Interviewer: The target is an ANR family transcriptional regulator from Cedecea neteri, possibly a single domain of it: MAKIVEHAARNNFGQYAVGAGRAEREGQWLKAALLWRNAHASARDGACREWAEIRIAFCEKAKSRGWRGSHECQGV

The starting nanobody, numbered sequentially like the target, is: DVQLQESGGGSVQAGGSLTLSCTASGLTSRDNLMGWYRQAPGKERELIATISNRGAAAYKDSVQGRFIITRDNTGDNTKSTVTLQMNRLKPEDTAVYYCNTLDLIRWTHTWGQGTRVTVSS

In silico complex, binder last:
């Protein structure tokens, strides 16, 4: 069991969620949705999964509607 | 320590409106989400609205179009006020509403004490 693998697994939700937030700010809705899906899979508790679920739905809706982010610097 | 202070709950007739407020202090990073959960009698607590530090809002389908979450960050990013405007309220919206923060760096939830909303038919 390698320590690098263990640390990555323990930190994955936050890293994915921060990355998803950046993608939202840039209007990269597909990327944001994929990152929130990875955050969802990495979540340690139901509360974090719920957050990811709602953000996934928002990002997928934004992508399908072609939103550019009317608040370009206000994604996450 | 993050501190949350909620207000604005009360009783209203169906079709009415209420505004909930939550002031967060002691925020330690900009990488956080704030949101509102609610817990109706006999049901599990559910997340209904989220808002990023930059104001991007997303909602559960059951409140989409009726509820509006907004966020105002003040000073040095250690304080935020989050507001939930609840319109066209239904008896099904009767619940205790909890403000929550999720720190995306530390993965910590901080919960408010809850404010009761009762919607009469």

Designer: Every structure and outcome here is a computed prediction, unverified by measurement.

Interviewer: The first step mutates the binder's threonine 50 to tryptophan, in CDR2. How does it fare?

Designer: It scores below the starting design, which remains our working design. Neither has a reliable placement on the target, so contacts can't explain the drop.

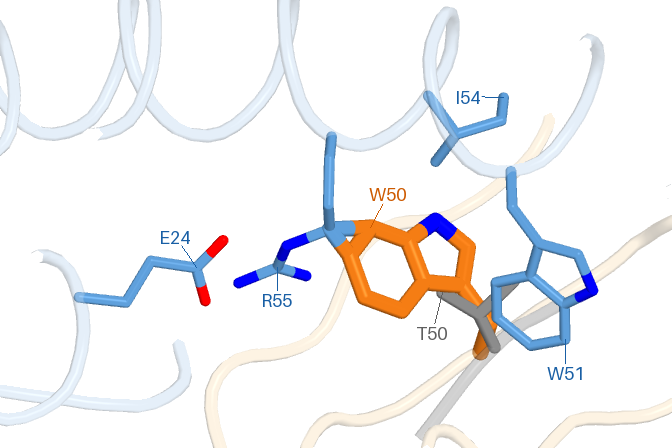
Threonine 50 to tryptophan near the target's Trp51, Ile54 and Arg55, with the old side chain gray, the new one orange and target residues blue. These views use one predicted model apiece and draw its polar contacts as dashes; some don't hold up in repeat predictions, and the text doesn't count them.

Interviewer: What about leucine 104 to phenylalanine, in CDR3?

Designer: The ranking stays about level, so leucine stays. An aromatic ring offers more nonpolar surface, but the binding position is uncertain with either residue.

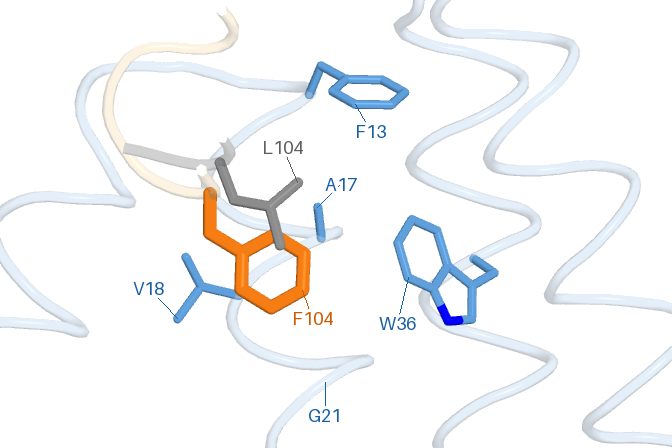
Leucine 104 to phenylalanine, with the target's Ala17, Val18 and Trp36.

Interviewer: And serine 52 to aspartate together with arginine 54 to lysine, both in CDR2?

Designer: The pair scores about the same and is set aside. It adds a negative charge and swaps one positive side chain for another, without settling the binder's placement.

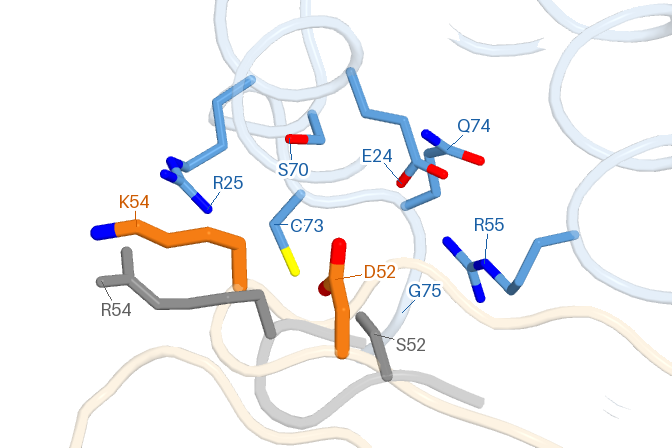
Serine 52 to aspartate and arginine 54 to lysine, with the target's Arg25, Arg55 and Gln74.

Interviewer: Suppose we mutate serine 52 to threonine instead?

Designer: Again there is no real change. Threonine keeps the hydroxyl and adds a methyl group, but the docking remains unresolved, and we keep serine.

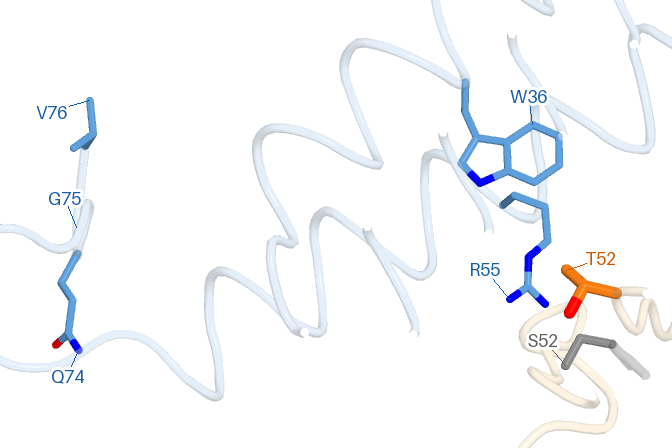
Serine 52 to threonine, with the target's Arg55 and Gln74.

Interviewer: What does arginine 54 to glycine do?

Designer: The modelled interaction gets stronger, and this becomes the working design. The binder now has a credible placement, although Gly54 itself makes no consistent contact. Removing a long, positive side chain may ease the approach to a target face bearing several arginines, or glycine may let CDR2 bend more suitably.

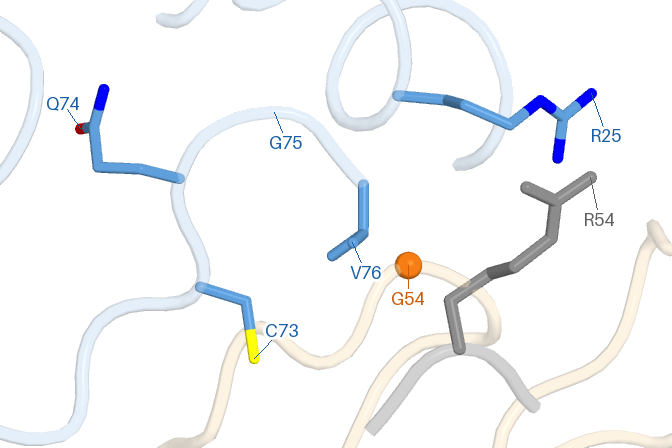
Arginine 54 to glycine, with the target's Arg25, Cys73 and Gln74.

Interviewer: Next is asparagine 100 to tryptophan, in CDR3.

Designer: It ranks about equal and isn't adopted. Asn100 rests against the target's Trp51, while tryptophan also reaches Ala47, and the binder shifts. Its Tyr37 and Ser52 gain hydrogen bonds to the target's Ala47 backbone and Glu24, respectively, but its Asp31 loses a salt bridge to Arg22. Gains and losses may cancel.

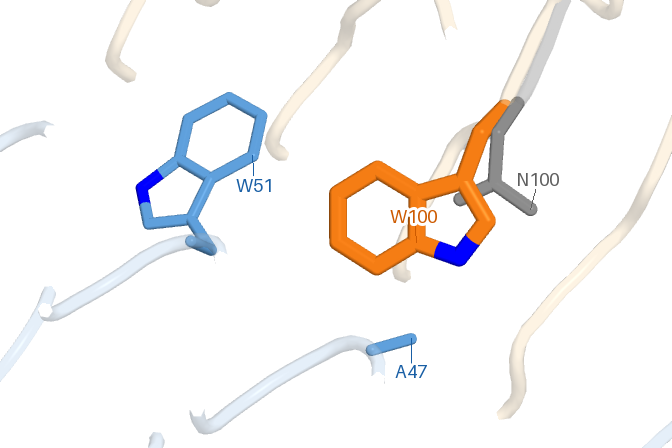
Asparagine 100 to tryptophan, with the target's Ala47 and Trp51 and the old binder overlaid on the new pose.

Interviewer: How about isoleucine 105 to leucine, also in CDR3?

Designer: The score holds roughly steady, so Ile105 remains. Both isomers lie against the target's Val18 and apparently serve that nonpolar contact equally well in this design.

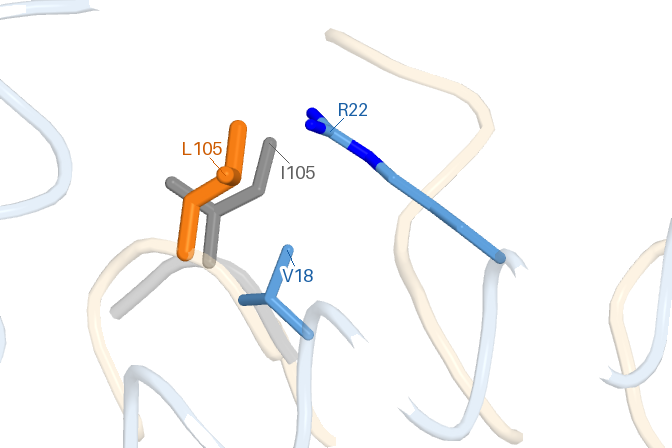
Isoleucine 105 to leucine, with the target's Val18 and Arg22.

Interviewer: Back in CDR2, what happens with alanine 57 to lysine?

Designer: It ranks far lower and is dropped. Ala57 only grazes the target's Arg55 and Phe58, and with lysine the binder has no dependable placement. A long, positive side chain near Arg55 could bring both crowding and repulsion.

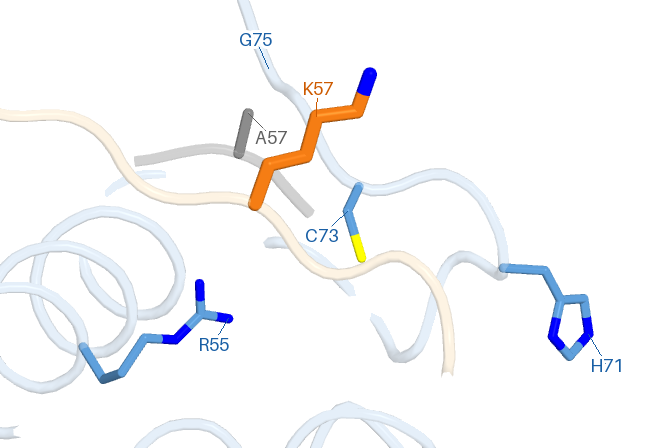
Alanine 57 to lysine, with the target's Arg55 and Cys73.

Interviewer: And next door, alanine 58 to lysine?

Designer: That scores far below the working design, so alanine stays. Its methyl group sits against the target's Phe58, whereas the lysine variant can't be placed reliably. This nonpolar contact probably leaves little room for a long, charged residue.

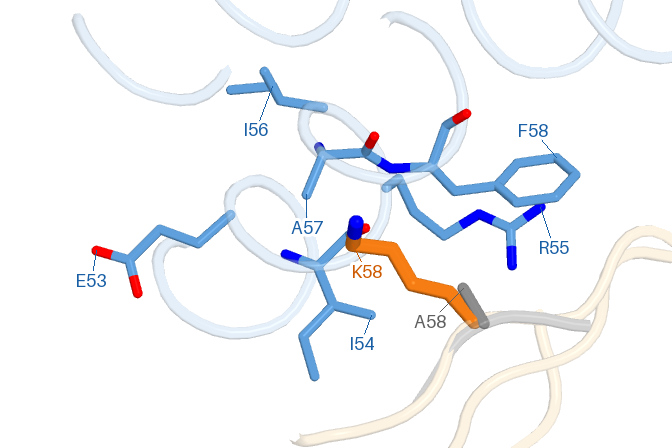
Alanine 58 to lysine, overlaid on the earlier design's pose, with the target's Ile54, Arg55 and Phe58.

Interviewer: In CDR1, what comes of leucine 33 to isoleucine?

Designer: The modelled interaction gets much weaker, and we discard it. Leu33 nestles against the target's Trp36, Trp51 and Arg55, but with isoleucine the docking becomes uncertain. The two are the same size, so shape is the likely cause: isoleucine branches closer to the backbone.

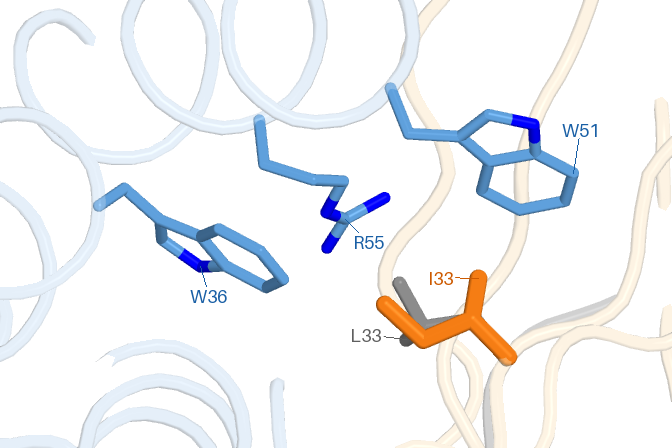
Leucine 33 to isoleucine, with the target's Trp36, Trp51 and Arg55.

Interviewer: And leucine 33 to glycine?

Designer: This ranks higher and is carried forward. Glycine gives up leucine's packing and just brushes the target's Trp51. The binder's Tyr37 moves its hydrogen bond from Trp51 to the Ala47 backbone, while its Asp31 and His109 gain packing on Val18 and Ala47, respectively. Having no side chain here may let the surrounding surfaces settle together.

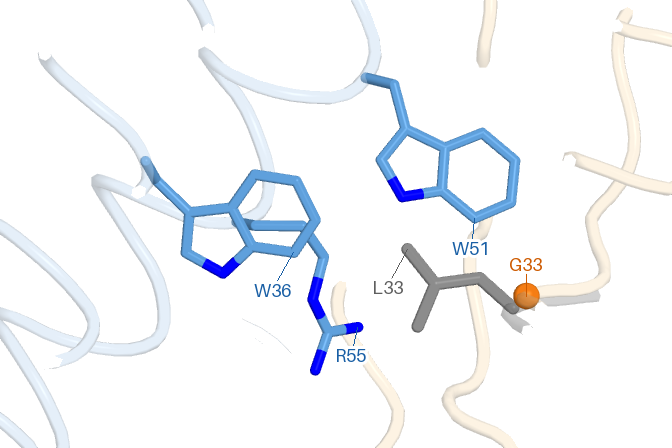
Leucine 33 to glycine, with the target's Trp36, Trp51 and Arg55.

Interviewer: The next step combines asparagine 100 to tryptophan with tryptophan 107 to glycine, both in CDR3.

Designer: Together they score above the working design, and both are kept. Asn100 only skims the target's Trp51, whereas Trp100 presses against it and Ala47. Trp107 covers a broad target patch including Phe13, Ala17, Trp36 and Cys48, and glycine leaves only glancing contacts.

The binder's Tyr37 now hydrogen-bonds to the target's Glu50, and its His109 to Asp45, though Asp31 loses its salt bridges to the target's Arg22 and Arg25. Moving the bulk may seat CDR3 better. Trp100 alone is neutral in an earlier design and Gly107 is never tried alone, so the credit belongs to the pair.

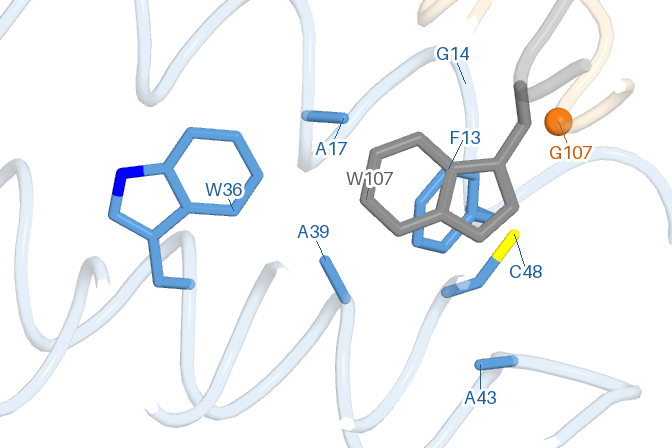
Tryptophan 107 to glycine, with the target's Phe13, Ala17, Trp36 and Cys48.

Interviewer: What about glycine 33 to alanine?

Designer: It ranks far lower, so Gly33 stays. Alanine makes fuller contact with the target's Trp51, but the binder's Tyr37 trades its hydrogen bond to Glu50 for one to the Ala47 backbone, and His109 leaves the target's Ala47. Other contacts appear too, so the size of the drop isn't well explained. Since leucine is tolerated earlier, size alone is no rule; glycine's backbone freedom may matter.

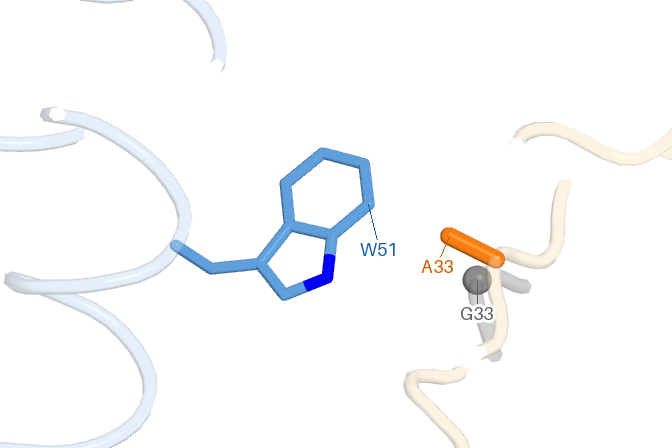
Glycine 33 to alanine, with the target's Trp51.

Interviewer: How does isoleucine 105 to leucine fare in the current working design?

Designer: Now the modelled interaction gets stronger, and leucine is adopted. Isoleucine makes only light contact with the target's Gly14 and Val18, while leucine fits against both. The intervening mutations may have positioned CDR3 so that branching farther from the backbone helps it reach this helix.

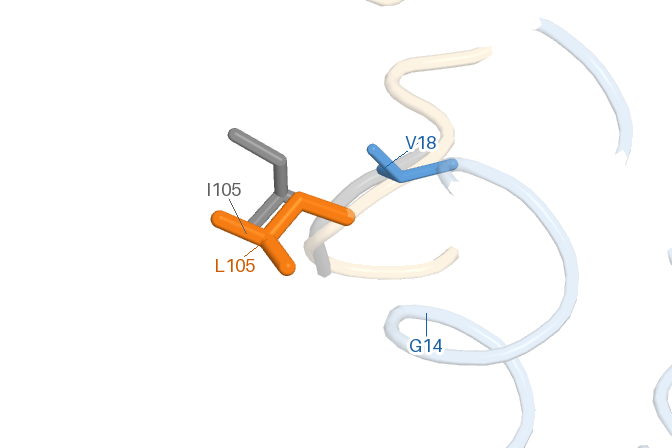
Isoleucine 105 to leucine, with the target's Gly14 and Val18.

Interviewer: And threonine 50 to tryptophan, in this design?

Designer: It scores far below, and we keep threonine. Thr50 fits against the target's Trp51 and Ile54 and hydrogen-bonds to Arg55. With tryptophan there is no trustworthy placement. The large ring probably overfills the space, and it lacks threonine's hydroxyl.

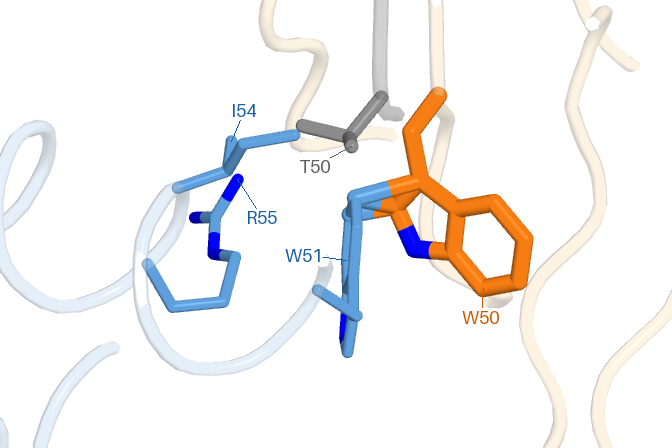
Threonine 50 to tryptophan, with the target's Trp51, Ile54 and Arg55.

Interviewer: What does leucine 104 to phenylalanine do here?

Designer: It ranks higher and joins the working design. Leucine contacts the target's Ala17 and Trp36; phenylalanine keeps those and extends to Val18 and Trp51. The binder's Asp31 also regains its salt bridge to Arg22. The ring seems to fill this nonpolar patch more fully, a benefit that may have been hidden while the binder lacked a settled position.

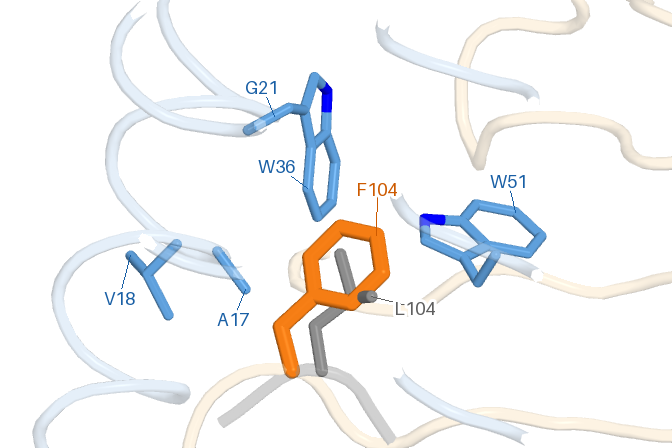
Leucine 104 to phenylalanine, with the target's Ala17, Val18, Trp36 and Trp51.

Interviewer: Nearby in CDR3, what about leucine 102 to valine?

Designer: The modelled interaction weakens, so leucine is retained. Leu102 touches the target's Phe13 and Trp51, while valine makes no lasting contact, presumably because it is too short. The binder's Phe104 picks up Phe13, but that apparently doesn't compensate.

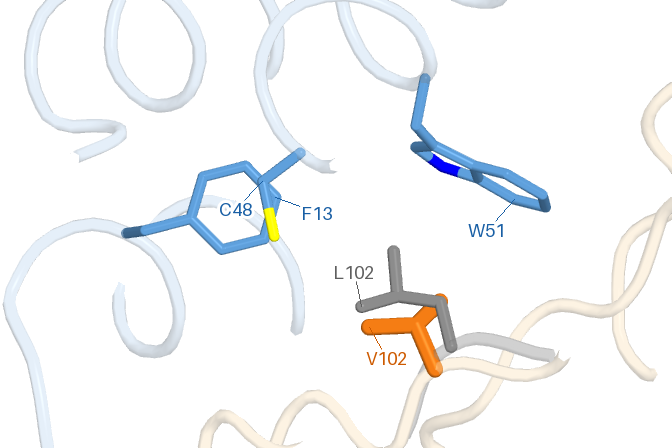
Leucine 102 to valine, with the target's Phe13, Cys48 and Trp51.

Interviewer: And threonine 50 to leucine?

Designer: That scores below the working design and isn't kept. Leucine lies against the target's Trp51, Ile54 and Arg55, but its side chain can't form threonine's hydrogen bond. The binder's Tyr37 also loses its hold on Glu50, and Trp100 comes off Ala47. As with tryptophan, extra bulk and the missing hydroxyl are plausible causes.

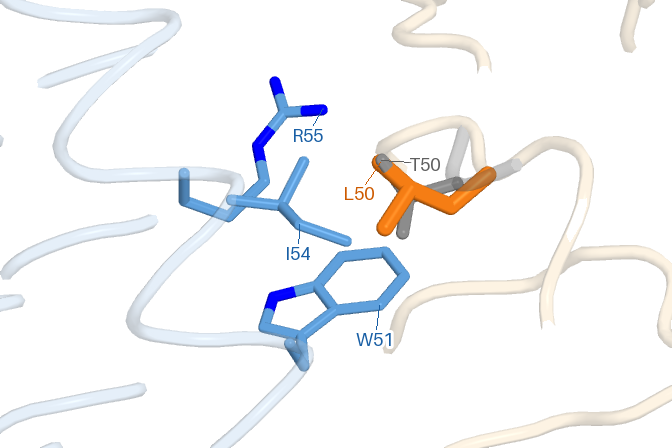
Threonine 50 to leucine, with the target's Trp51, Ile54 and Arg55.

Interviewer: Which design comes out best overall?

Designer: The one with leucine 33 to glycine, arginine 54 to glycine, asparagine 100 to tryptophan, leucine 104 to phenylalanine, isoleucine 105 to leucine and tryptophan 107 to glycine. It ranks far higher than the start, and its interface is predicted with confidence.

Its sequence is: DVQLQESGGGSVQAGGSLTLSCTASGLTSRDNGMGWYRQAPGKERELIATISNGGAAAYKDSVQGRFIITRDNTGDNTKSTVTLQMNRLKPEDTAVYYCWTLDFLRGTHTWGQGTRVTVSS

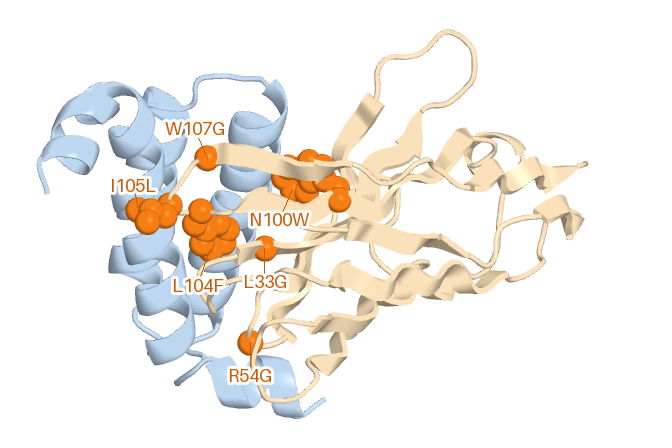
The whole final complex, with the target pale blue, the binder pale orange and side chains that differ from the start as orange spheres.

Interviewer: So what does this target want from a binder?

Designer: The predictions favor nonpolar coverage of its helices, centered on its Trp51. The binder's aromatic Trp100 and Phe104 and its aliphatic Leu102 all meet that residue. Beyond it, Trp100 covers the target's Ala47, Leu102 reaches Phe13, and Phe104 spans Ala17, Val18 and Trp36, with Leu105 also on Val18. The binder's framework Leu47 lies against the target's Glu50, Trp51 and Ile54.

Polar contacts surround that core. The binder's small Thr50 hydrogen-bonds to the target's Arg55, Tyr37 to Glu50 and His109 to Asp45, while its Asp31 pairs with Arg22 and Arg25. In CDR2, the backbones of Gly54 and Ala56 bond to the target's Gln74 and Arg55, respectively. Of these residues, only positions 50 and 54 are varied, so the others' importance is inferred from structure.

Interviewer: And what should a design avoid?

Designer: The predictions go against lysine at binder positions 57 and 58, tryptophan or leucine at 50, valine at 102, and isoleucine or alanine at 33. They prefer glycine at 33 and 54, and at 107 alongside Trp100. More contact from one side chain doesn't guarantee a higher rank, and a mutation that is neutral early can be favored once the surrounding fit changes.